Tuning a minibinder against nitrogen regulatory protein P-II

The surface this binder covers on nitrogen regulatory protein P-II from Flavobacteriales is mostly loops, bordered by stretches of helix and strand. It offers a group of phenylalanines, an acidic patch, several basic side chains and a loop bearing a tryptophan. The binder is a 93-residue miniprotein with four helices.

Target sequence: MKLLLITAVEEFEKNVKEILVHAGVSAFSYTSVKGYKSQGKQISLESWFATQVTESDSLLFTVFVPDENVEKVYHYIEKFNQKREFFSRIHLASLDIEKSI

Starting binder: SKNELRRRMQKLIYKVAAKVYNYFEENDDPKGEKEAFKILNQMQKYFDTNLKKLKKLVKELIKLMKKQKPGKYSKQVLKLANELLADVKKALQ

A model of the two together, with the target as the first chain:
């Protein structure tokens, strides 16, 4: 049993849900979060906007999965991200669980 | 303000990308999908730095999606892409 943490911009909500279902994950929970990324001094003087930081409306998925489903989740998320070279990526981390009920 | 317009445009680009993905999940067309995501990736690449190029790319996406089968997702893409085009034109003023 693994714990998966998945973050994505809220506009990808349906895509993450479909990825999880296709990977054989039938139950999960998620909540709204704010994503934050500092752009630093890399914003060009030619940029049309005034801010140097980016905040996004995002989702955090928490997923308890059997070990056999983990690689399918990785596969589908990697496939989704490959098509979107410059877009916000769906981020995934898997964690070992010491104890759960 | 410029920051509010930027935020709305970024959300529209994400929504368009999600609906294009949904369209091609239901309509198996690998060549059309490759072309659509090539345009979308360039839209996101130039979003912060070249609004004139972004405007052209949004028009190209609209043209491509008008050639697709009419349906729920293609209509949603066109609606959202036209909203995005209006915002790009406003940002260029």
């Amino acid at each position: 049993m693994k714990l998966l943490l998945i973050t994505a911009v809220e506009e990808f909500e349906k895509n993450v849900k479909e990825i999880l279902v296709h990977a054989g994950v039938s139950a999960f929970s998620y909540t709204s979060v704010k994503g934050y990324k500092s752009q630093g001094k890399q914003i060009s003087l030619e940029s049309w906007f005034a801010t140097q930081v980016t905040e996004s409306d995002s989702l955090l998925f928490t997923v308890f999965v059997p070990d056999e489903n983990v690689e399918k989740v990785y596969h589908y998320i990697e496939k989704f991200n490959q098509k979107r070279e410059f877009f916000s990526r769906i981020h995934l981390a898997s964690l070992d669980i010491e104890k759960s009920i | 303000s410029k920051n509010e317009l930027r935020r709305r445009m970024q959300k529209l680009i994400y929504k368009v990308a999600a609906k294009v993905y949904n369209y091609f999940e239901e309509n198996d067309d690998p060549k059309g999908e490759k072309e659509a995501f090539k345009i979308l990736n360039q839209m996101q690449k130039y979003f912060d730095t070249n609004l004139k190029k972004l405007k052209k790319l949004v028009k190209e996406l609209i043209k491509l999606m008008k050639k697709q089968k009419p349906g729920k997702y293609s209509k949603q893409v066109l609606k959202l892409a036209n909203e995005l085009l209006a915002d790009v034109k406003k940002a260029l003023q």

All structures and outcomes here are computed, and none has been confirmed by experiment. In each trial, a script makes changes to the best design so far.

Trial 1 makes two changes in helix 1, where Lys2 grazes the target's Trp48 and Ala18 rests against its Phe12. Is binding lost with K2F and A18T?

Prediction: Yes, modelled binding declines sharply. The variant has no reliable pose, so its contacts are unknown. Threonine may crowd the space beside target Phe12, but either change could be responsible.

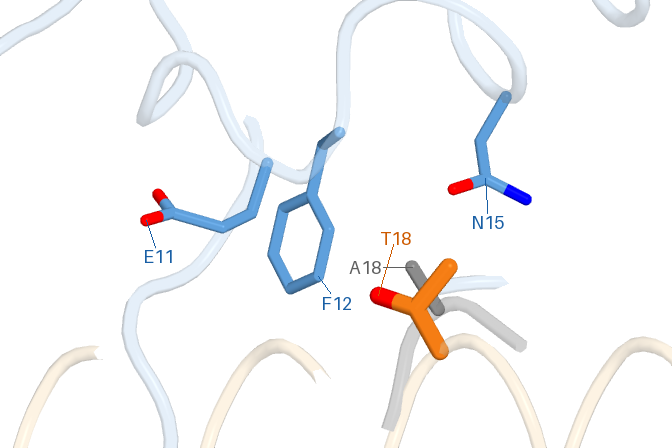
Binder change A18T near target Glu11, Phe12 and Asn15, with the old side chain gray, the new one orange and target residues blue. In every panel, a dashed line is a polar contact in that particular model; the description keeps to bonds found in a majority of the models.

Trial 2 changes binder Lys2, at the edge of target Trp48, and Asn41 in helix 2. The asparagine hydrogen-bonds to the target backbone at Lys83 and Glu85 and lies against Arg84 and Glu85. Do K2R and N41L cost us anything in binding?

Prediction: Yes, computed binding falls. Arg2 meets target Trp48 and Leu41 meets target Phe87, but binder Tyr14 leaves target Phe12, and binder Gln44 and Lys45 leave target Phe86. Leucine's side chain cannot hydrogen-bond, a plausible cause that this pair does not isolate.

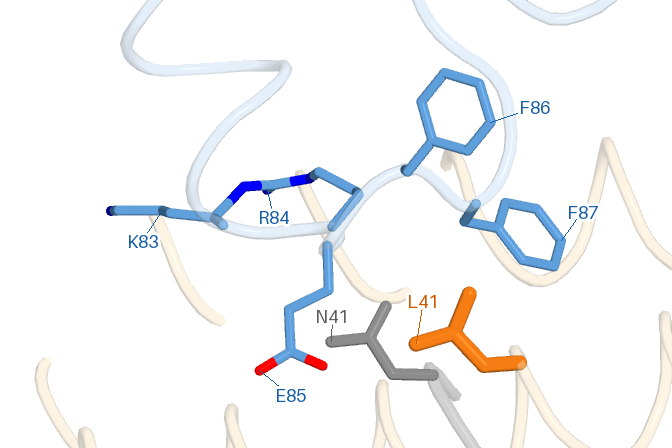
Binder change N41L beside the target loop from Lys83 to Phe87.

Trial 3 alters helix 1, where Arg6 lies against target Trp48 and Phe49, and Ala18 against target Phe12. What verdict would you give R6K with A18T?

Prediction: Unfavourable; expected binding goes down. No dependable pose emerges. Both variants carrying A18T have now fared poorly, which casts suspicion on the threonine without proving it responsible.

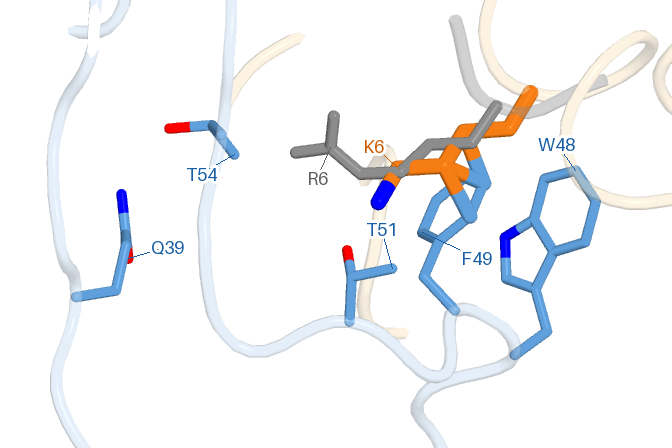
Binder change R6K with target Trp48, Phe49 and Thr51.

Trial 4 involves Arg7 in helix 1, which brushes target Glu55, and Phe47 in helix 2, which has a backbone hydrogen bond to target Trp48. Is the R7K and F47H variant a stronger binder than the best design so far, or a weaker one?

Prediction: A much weaker one in the model. Its placement is too uncertain to read contacts from. Lysine preserves the charge at position 7, so trading a hydrophobic ring for polar histidine seems the likelier problem.

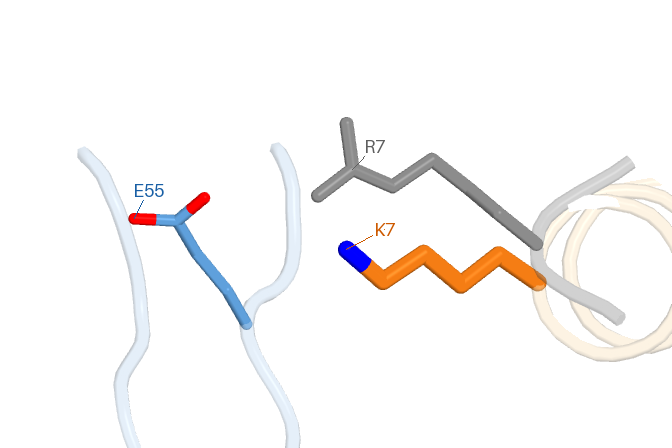
Binder change R7K near target Glu55, with the variant laid onto the earlier design's pose.

Trial 5 takes two peripheral residues of helix 1: Leu5 skims target Trp48, and Arg7 skims target Glu55. Do L5V and R7N weaken or strengthen the binder's grip?

Prediction: Neither; the modelled grip is essentially unchanged, and the pair is not kept. Val5 settles against target Trp48, Asn7 finds no lasting partner, and binder Asn41 stops leaning on target Glu85. The arginine apparently contributes little here.

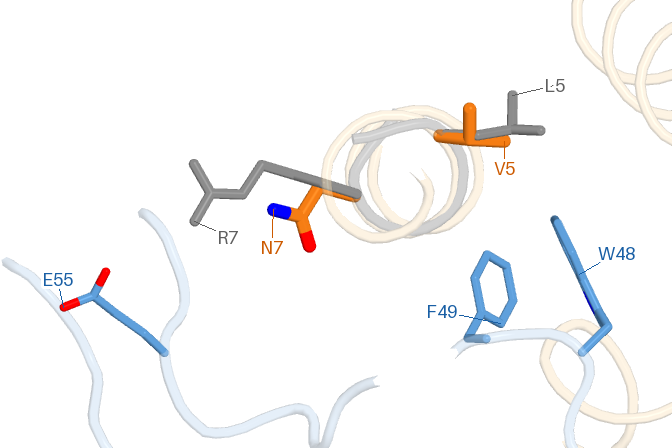
Binder changes L5V and R7N with target Trp48, Phe49 and Glu55.

Trial 6 removes two charges. Lys11 in helix 1 forms salt bridges with target Glu10, Glu11 and Asp57, while Asp48, in the loop after helix 2, touches target Phe49. Is binding lost with K11Y and D48L?

Prediction: Yes, computed binding drops steeply, leaving no trustworthy pose. Taking a positive charge away from the acidic patch is a likely cause, though D48L may share the blame.

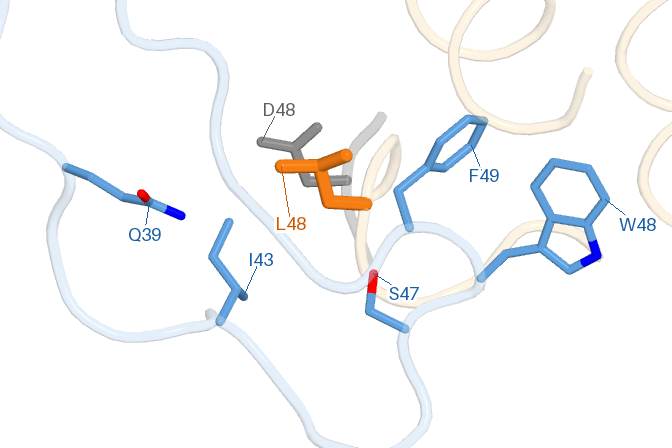
Binder change D48L near target Ser47, Trp48 and Phe49.

Trial 7 shortens Glu33 in helix 2, which lies against target Lys83 and forms a salt bridge with it. Does E33D cost us anything?

Prediction: No cost; modelled binding holds. Asp33 keeps the salt bridge, which probably explains the tie, although binder Phe47 loses its backbone hydrogen bond to target Trp48. The starting design stays in place.

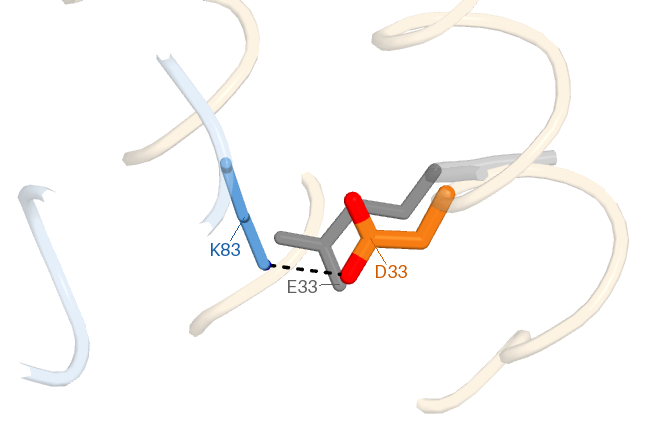
Binder change E33D beside target Lys83.

Trial 8 changes only Asn41, the helix 2 residue that hydrogen-bonds to the backbone of target Lys83 and Glu85. What is your verdict on N41Y?

Prediction: Unfavourable; computed binding goes down. Tyr41 rests on target Phe86, but the backbone bonds disappear and binder Tyr14 again parts from target Phe12. An aromatic contact seems a poor substitute for a small amide that fits the loop's backbone.

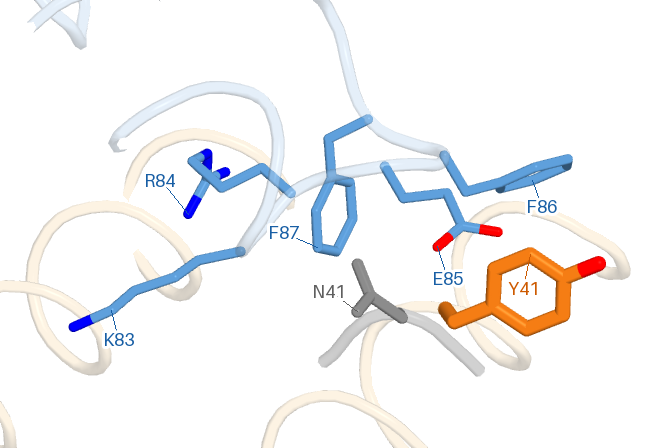
Binder change N41Y with target residues Lys83 through Phe87.

Trial 9 enlarges Ala18, which sits in helix 1 against target Phe12. Which better describes the A18F variant, a stronger binder than the best design so far or a weaker one?

Prediction: A far weaker one, as modelled. It cannot be placed with confidence. Together with the threonine variants, this suggests that position 18 has room for little more than a methyl group.

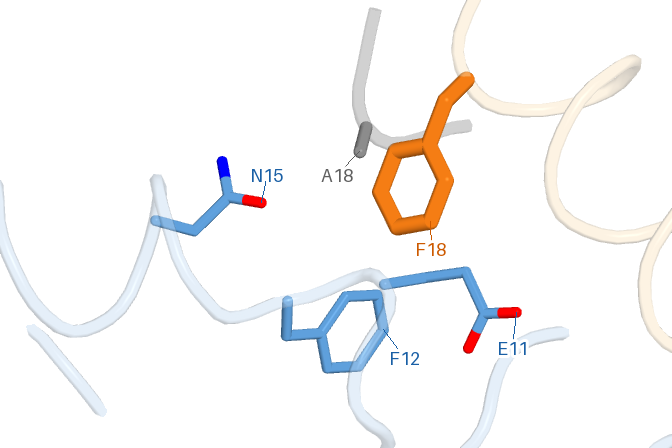
Binder change A18F near target Glu11, Phe12 and Asn15.

Trial 10 pairs Lys15 in helix 1, which lies along target Glu11, with Tyr73 in helix 4, which hydrogen-bonds to target Lys14. Would K15R and Y73F loosen or tighten the grip?

Prediction: Neither; the expected grip is much the same, and the changes are set aside. Arg15 still touches target Glu11, while Phe73 has no stable contact. The tyrosine's hydrogen bond looks dispensable.

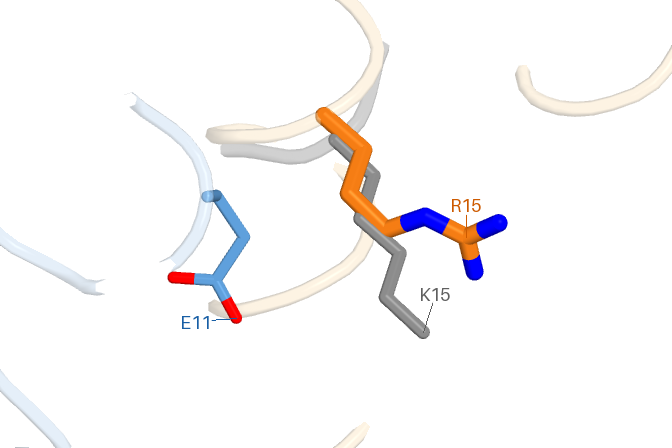
Binder change K15R beside target Glu11.

Trial 11 replaces binder Asn41, with its bonds to the target backbone, and Ala91 in helix 4, which touches target Trp48. Is binding lost with N41F and A91N?

Prediction: Yes, modelled binding declines. Phe41 meets target Phe86, and Asn91 makes no lasting contact. Binder Glu25 gains a salt bridge to target Lys83, but binder Arg6, Met9 and Tyr14 lose target Phe49, Trp48 and Phe12, respectively. The resemblance to N41Y points toward the missing amide, though A91N may contribute.

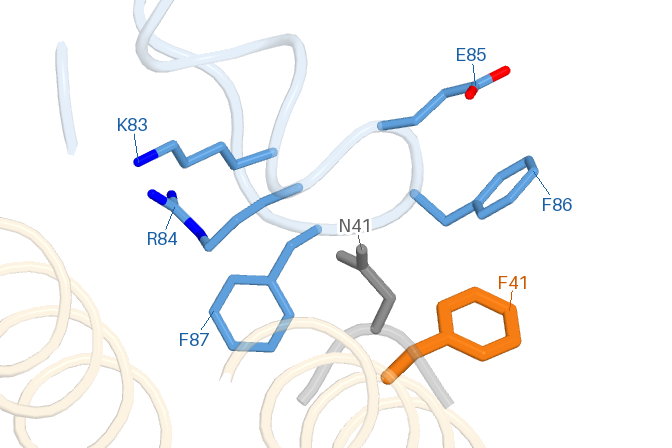
Binder change N41F alongside target residues Lys83 through Phe87.

Trial 12 changes binder Arg7, which only just reaches target Glu55, and Met65 in helix 3, which has no consistent target contact. Is there a cost to R7K with M65F?

Prediction: No cost; computed binding holds, but the pair is not adopted. Neither new residue engages the target steadily. Since R7K is tolerated here, F47H becomes the stronger suspect in trial 4.

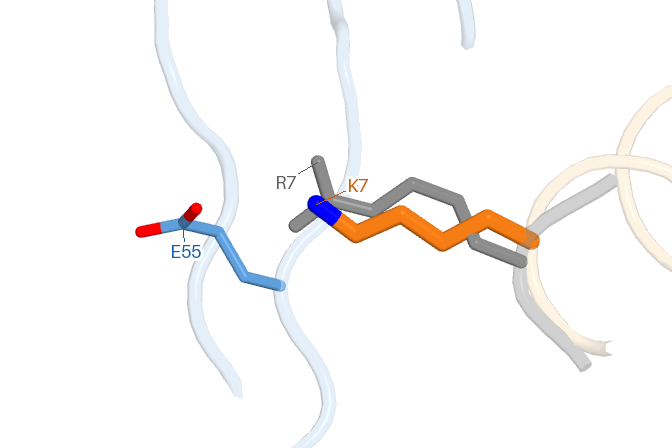
Binder change R7K with target Glu55.

Trial 13 returns to helix 1, where Leu5 grazes target Trp48 and Lys11 pairs with target Glu10, Glu11 and Asp57. How would you judge L5D with K11R?

Prediction: Unfavourable; expected binding goes down. Asp5 has no stable contact, and Arg11 merely brushes target Glu11, without the salt bridges. Binder Tyr14 gains a hydrogen bond to the backbone of target Ser88, but some contacts with target Trp48, Phe49 and Glu85 fall away. The acidic patch may need lysine's shape as well as its charge, although L5D clouds that inference.

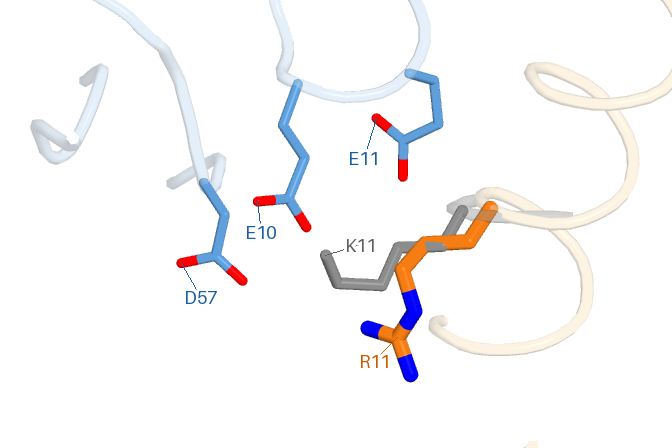
Binder change K11R with target Glu10, Glu11 and Asp57.

Trial 14 puts an aromatic ring in place of Arg6, which reaches from helix 1 to target Trp48 and Phe49. Is the R6F variant stronger or weaker than the best design so far?

Prediction: Neither; it is expected to bind equivalently and is not kept. Phe6 has no steady partner, binder Met9 and Phe47 lose their links to target Trp48, and binder Asp48 leaves target Phe49. A new hydrogen bond from binder Tyr14 to the backbone of target Ser88 may compensate, but the contacts do not fully explain the tie.

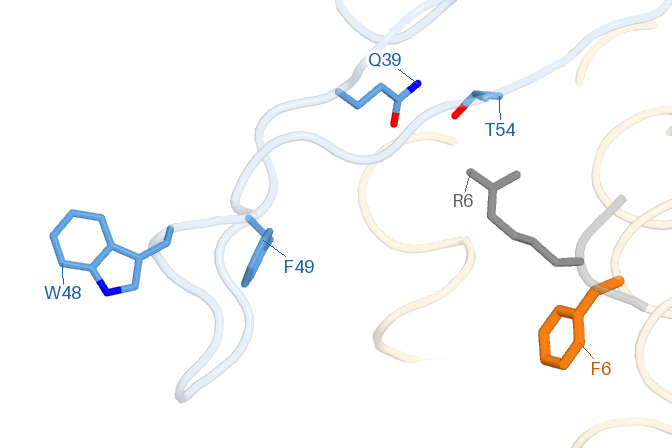
Binder change R6F near target Trp48 and Phe49.

Trial 15 enlarges two neighbours in helix 2: Leu40, which rests on target Phe87, and Asn41, which bonds to the backbone of the same target loop. Do L40W and N41Q weaken or strengthen the grip?

Prediction: They greatly weaken the modelled grip, and no reliable pose remains. Tryptophan may be too bulky, or glutamine may carry its amide too far out. The two effects cannot be separated.

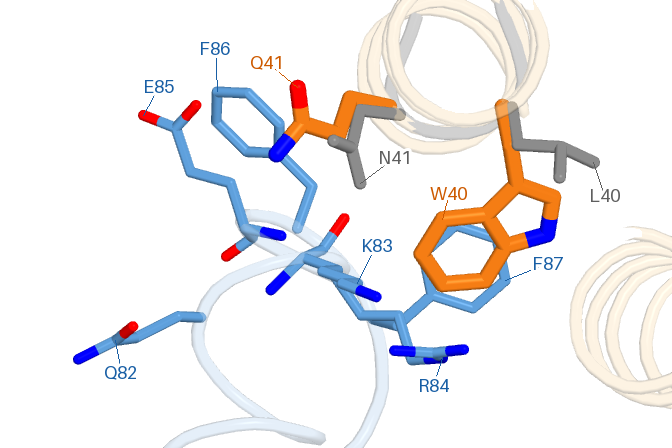
Binder changes N41Q and L40W near target Gln82 through Phe87, with the variant laid onto the earlier design's pose.

Trial 16 changes two binder residues near target Trp48. Lys2 in helix 1 touches it lightly, and Phe47 in helix 2 has a backbone hydrogen bond to it. Is binding lost with K2R and F47L?

Prediction: No, computed binding rises greatly, and this becomes the best design so far. Arg2 lies against target Trp48 and hydrogen-bonds to its backbone, while Leu47 preserves the existing bond. Binder Asp48 gains a backbone-to-backbone bond with target Trp48, and binder Asn41 adds a bond to the backbone of target Phe86.

In exchange, binder Tyr21 and Phe37 leave target Arg84, binder Asn41 no longer leans on target Glu85, and binder Lys19 approaches the like-charged target Lys14. The added hydrogen bonds plausibly outweigh these costs. Neither change can take sole credit, and K2R also appeared in the unsuccessful pair of trial 2.

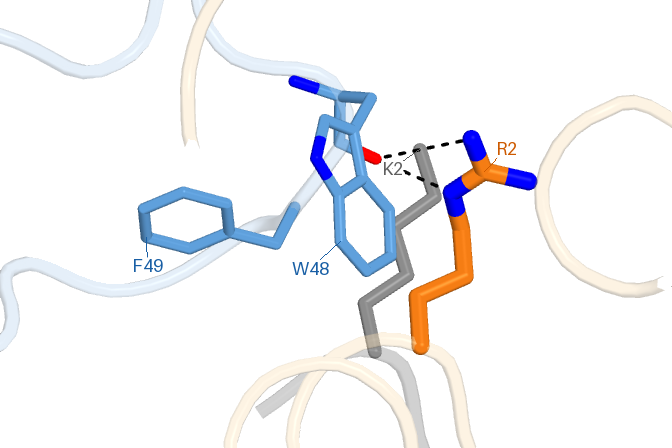
Binder change K2R beside target Trp48 and Phe49.

Trial 17 builds on the design carrying K2R and F47L, in which Glu33 of helix 2 only grazes target Lys83. Does E33D cost us anything here?

Prediction: No, modelled binding improves, and the change is kept. Asp33 forms a salt bridge with target Lys83, and binder Phe37 regains target Arg84. In trial 7 this change merely preserved a salt bridge, whereas here it restores one, which may explain the different outcome.

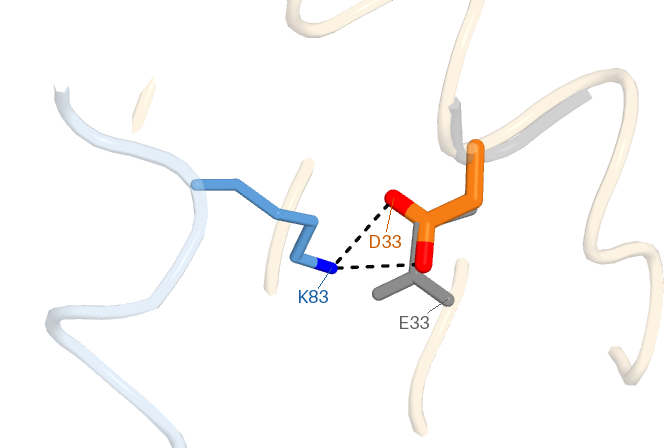
Binder change E33D with target Lys83.

The best design overall carries K2R, E33D and F47L. It is predicted to bind far better than the start, with a confidently modelled interface.

Final binder: SRNELRRRMQKLIYKVAAKVYNYFEENDDPKGDKEAFKILNQMQKYLDTNLKKLKKLVKELIKLMKKQKPGKYSKQVLKLANELLADVKKALQ

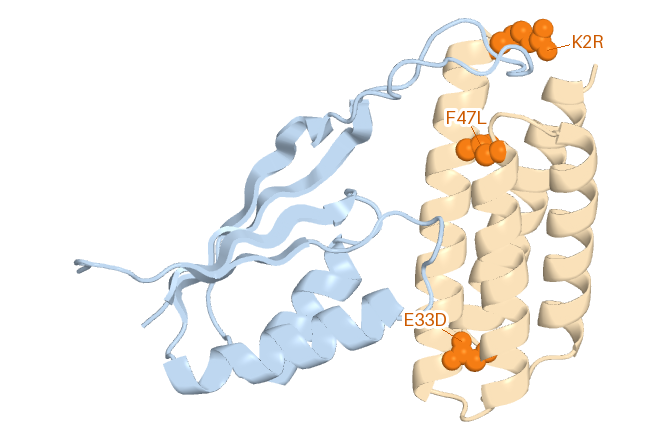
The whole final complex, with the target pale blue, the binder pale orange and the side chains changed by K2R, E33D and F47L as orange spheres.

So what does this target want from a binder? The predictions favour close hydrophobic cover for its phenylalanines: binder Ile13, Tyr14, Ala17 and Leu40 meet target Phe87, while binder Tyr14 and a small residue at position 18 meet target Phe12. Around that core they favour well-placed polar groups on the binder, with lysine at 11 for the acidic patch, asparagine at 41 for the target backbone from Lys83 to Phe86, and, in the final setting, aspartate at 33 for target Lys83. At the target's Trp48 loop, they favour arginine at binder position 2 together with leucine at 47.

Binder positions 6, 7, 15, 65 and 73 each accept some change with little predicted effect. The predictions argue against bulk at 18 and against trading the amide at 41 for a hydrophobic or aromatic side chain. Less certainly, because the changes came in pairs, they also discourage replacing Lys11, enlarging Leu40 or putting histidine at 47.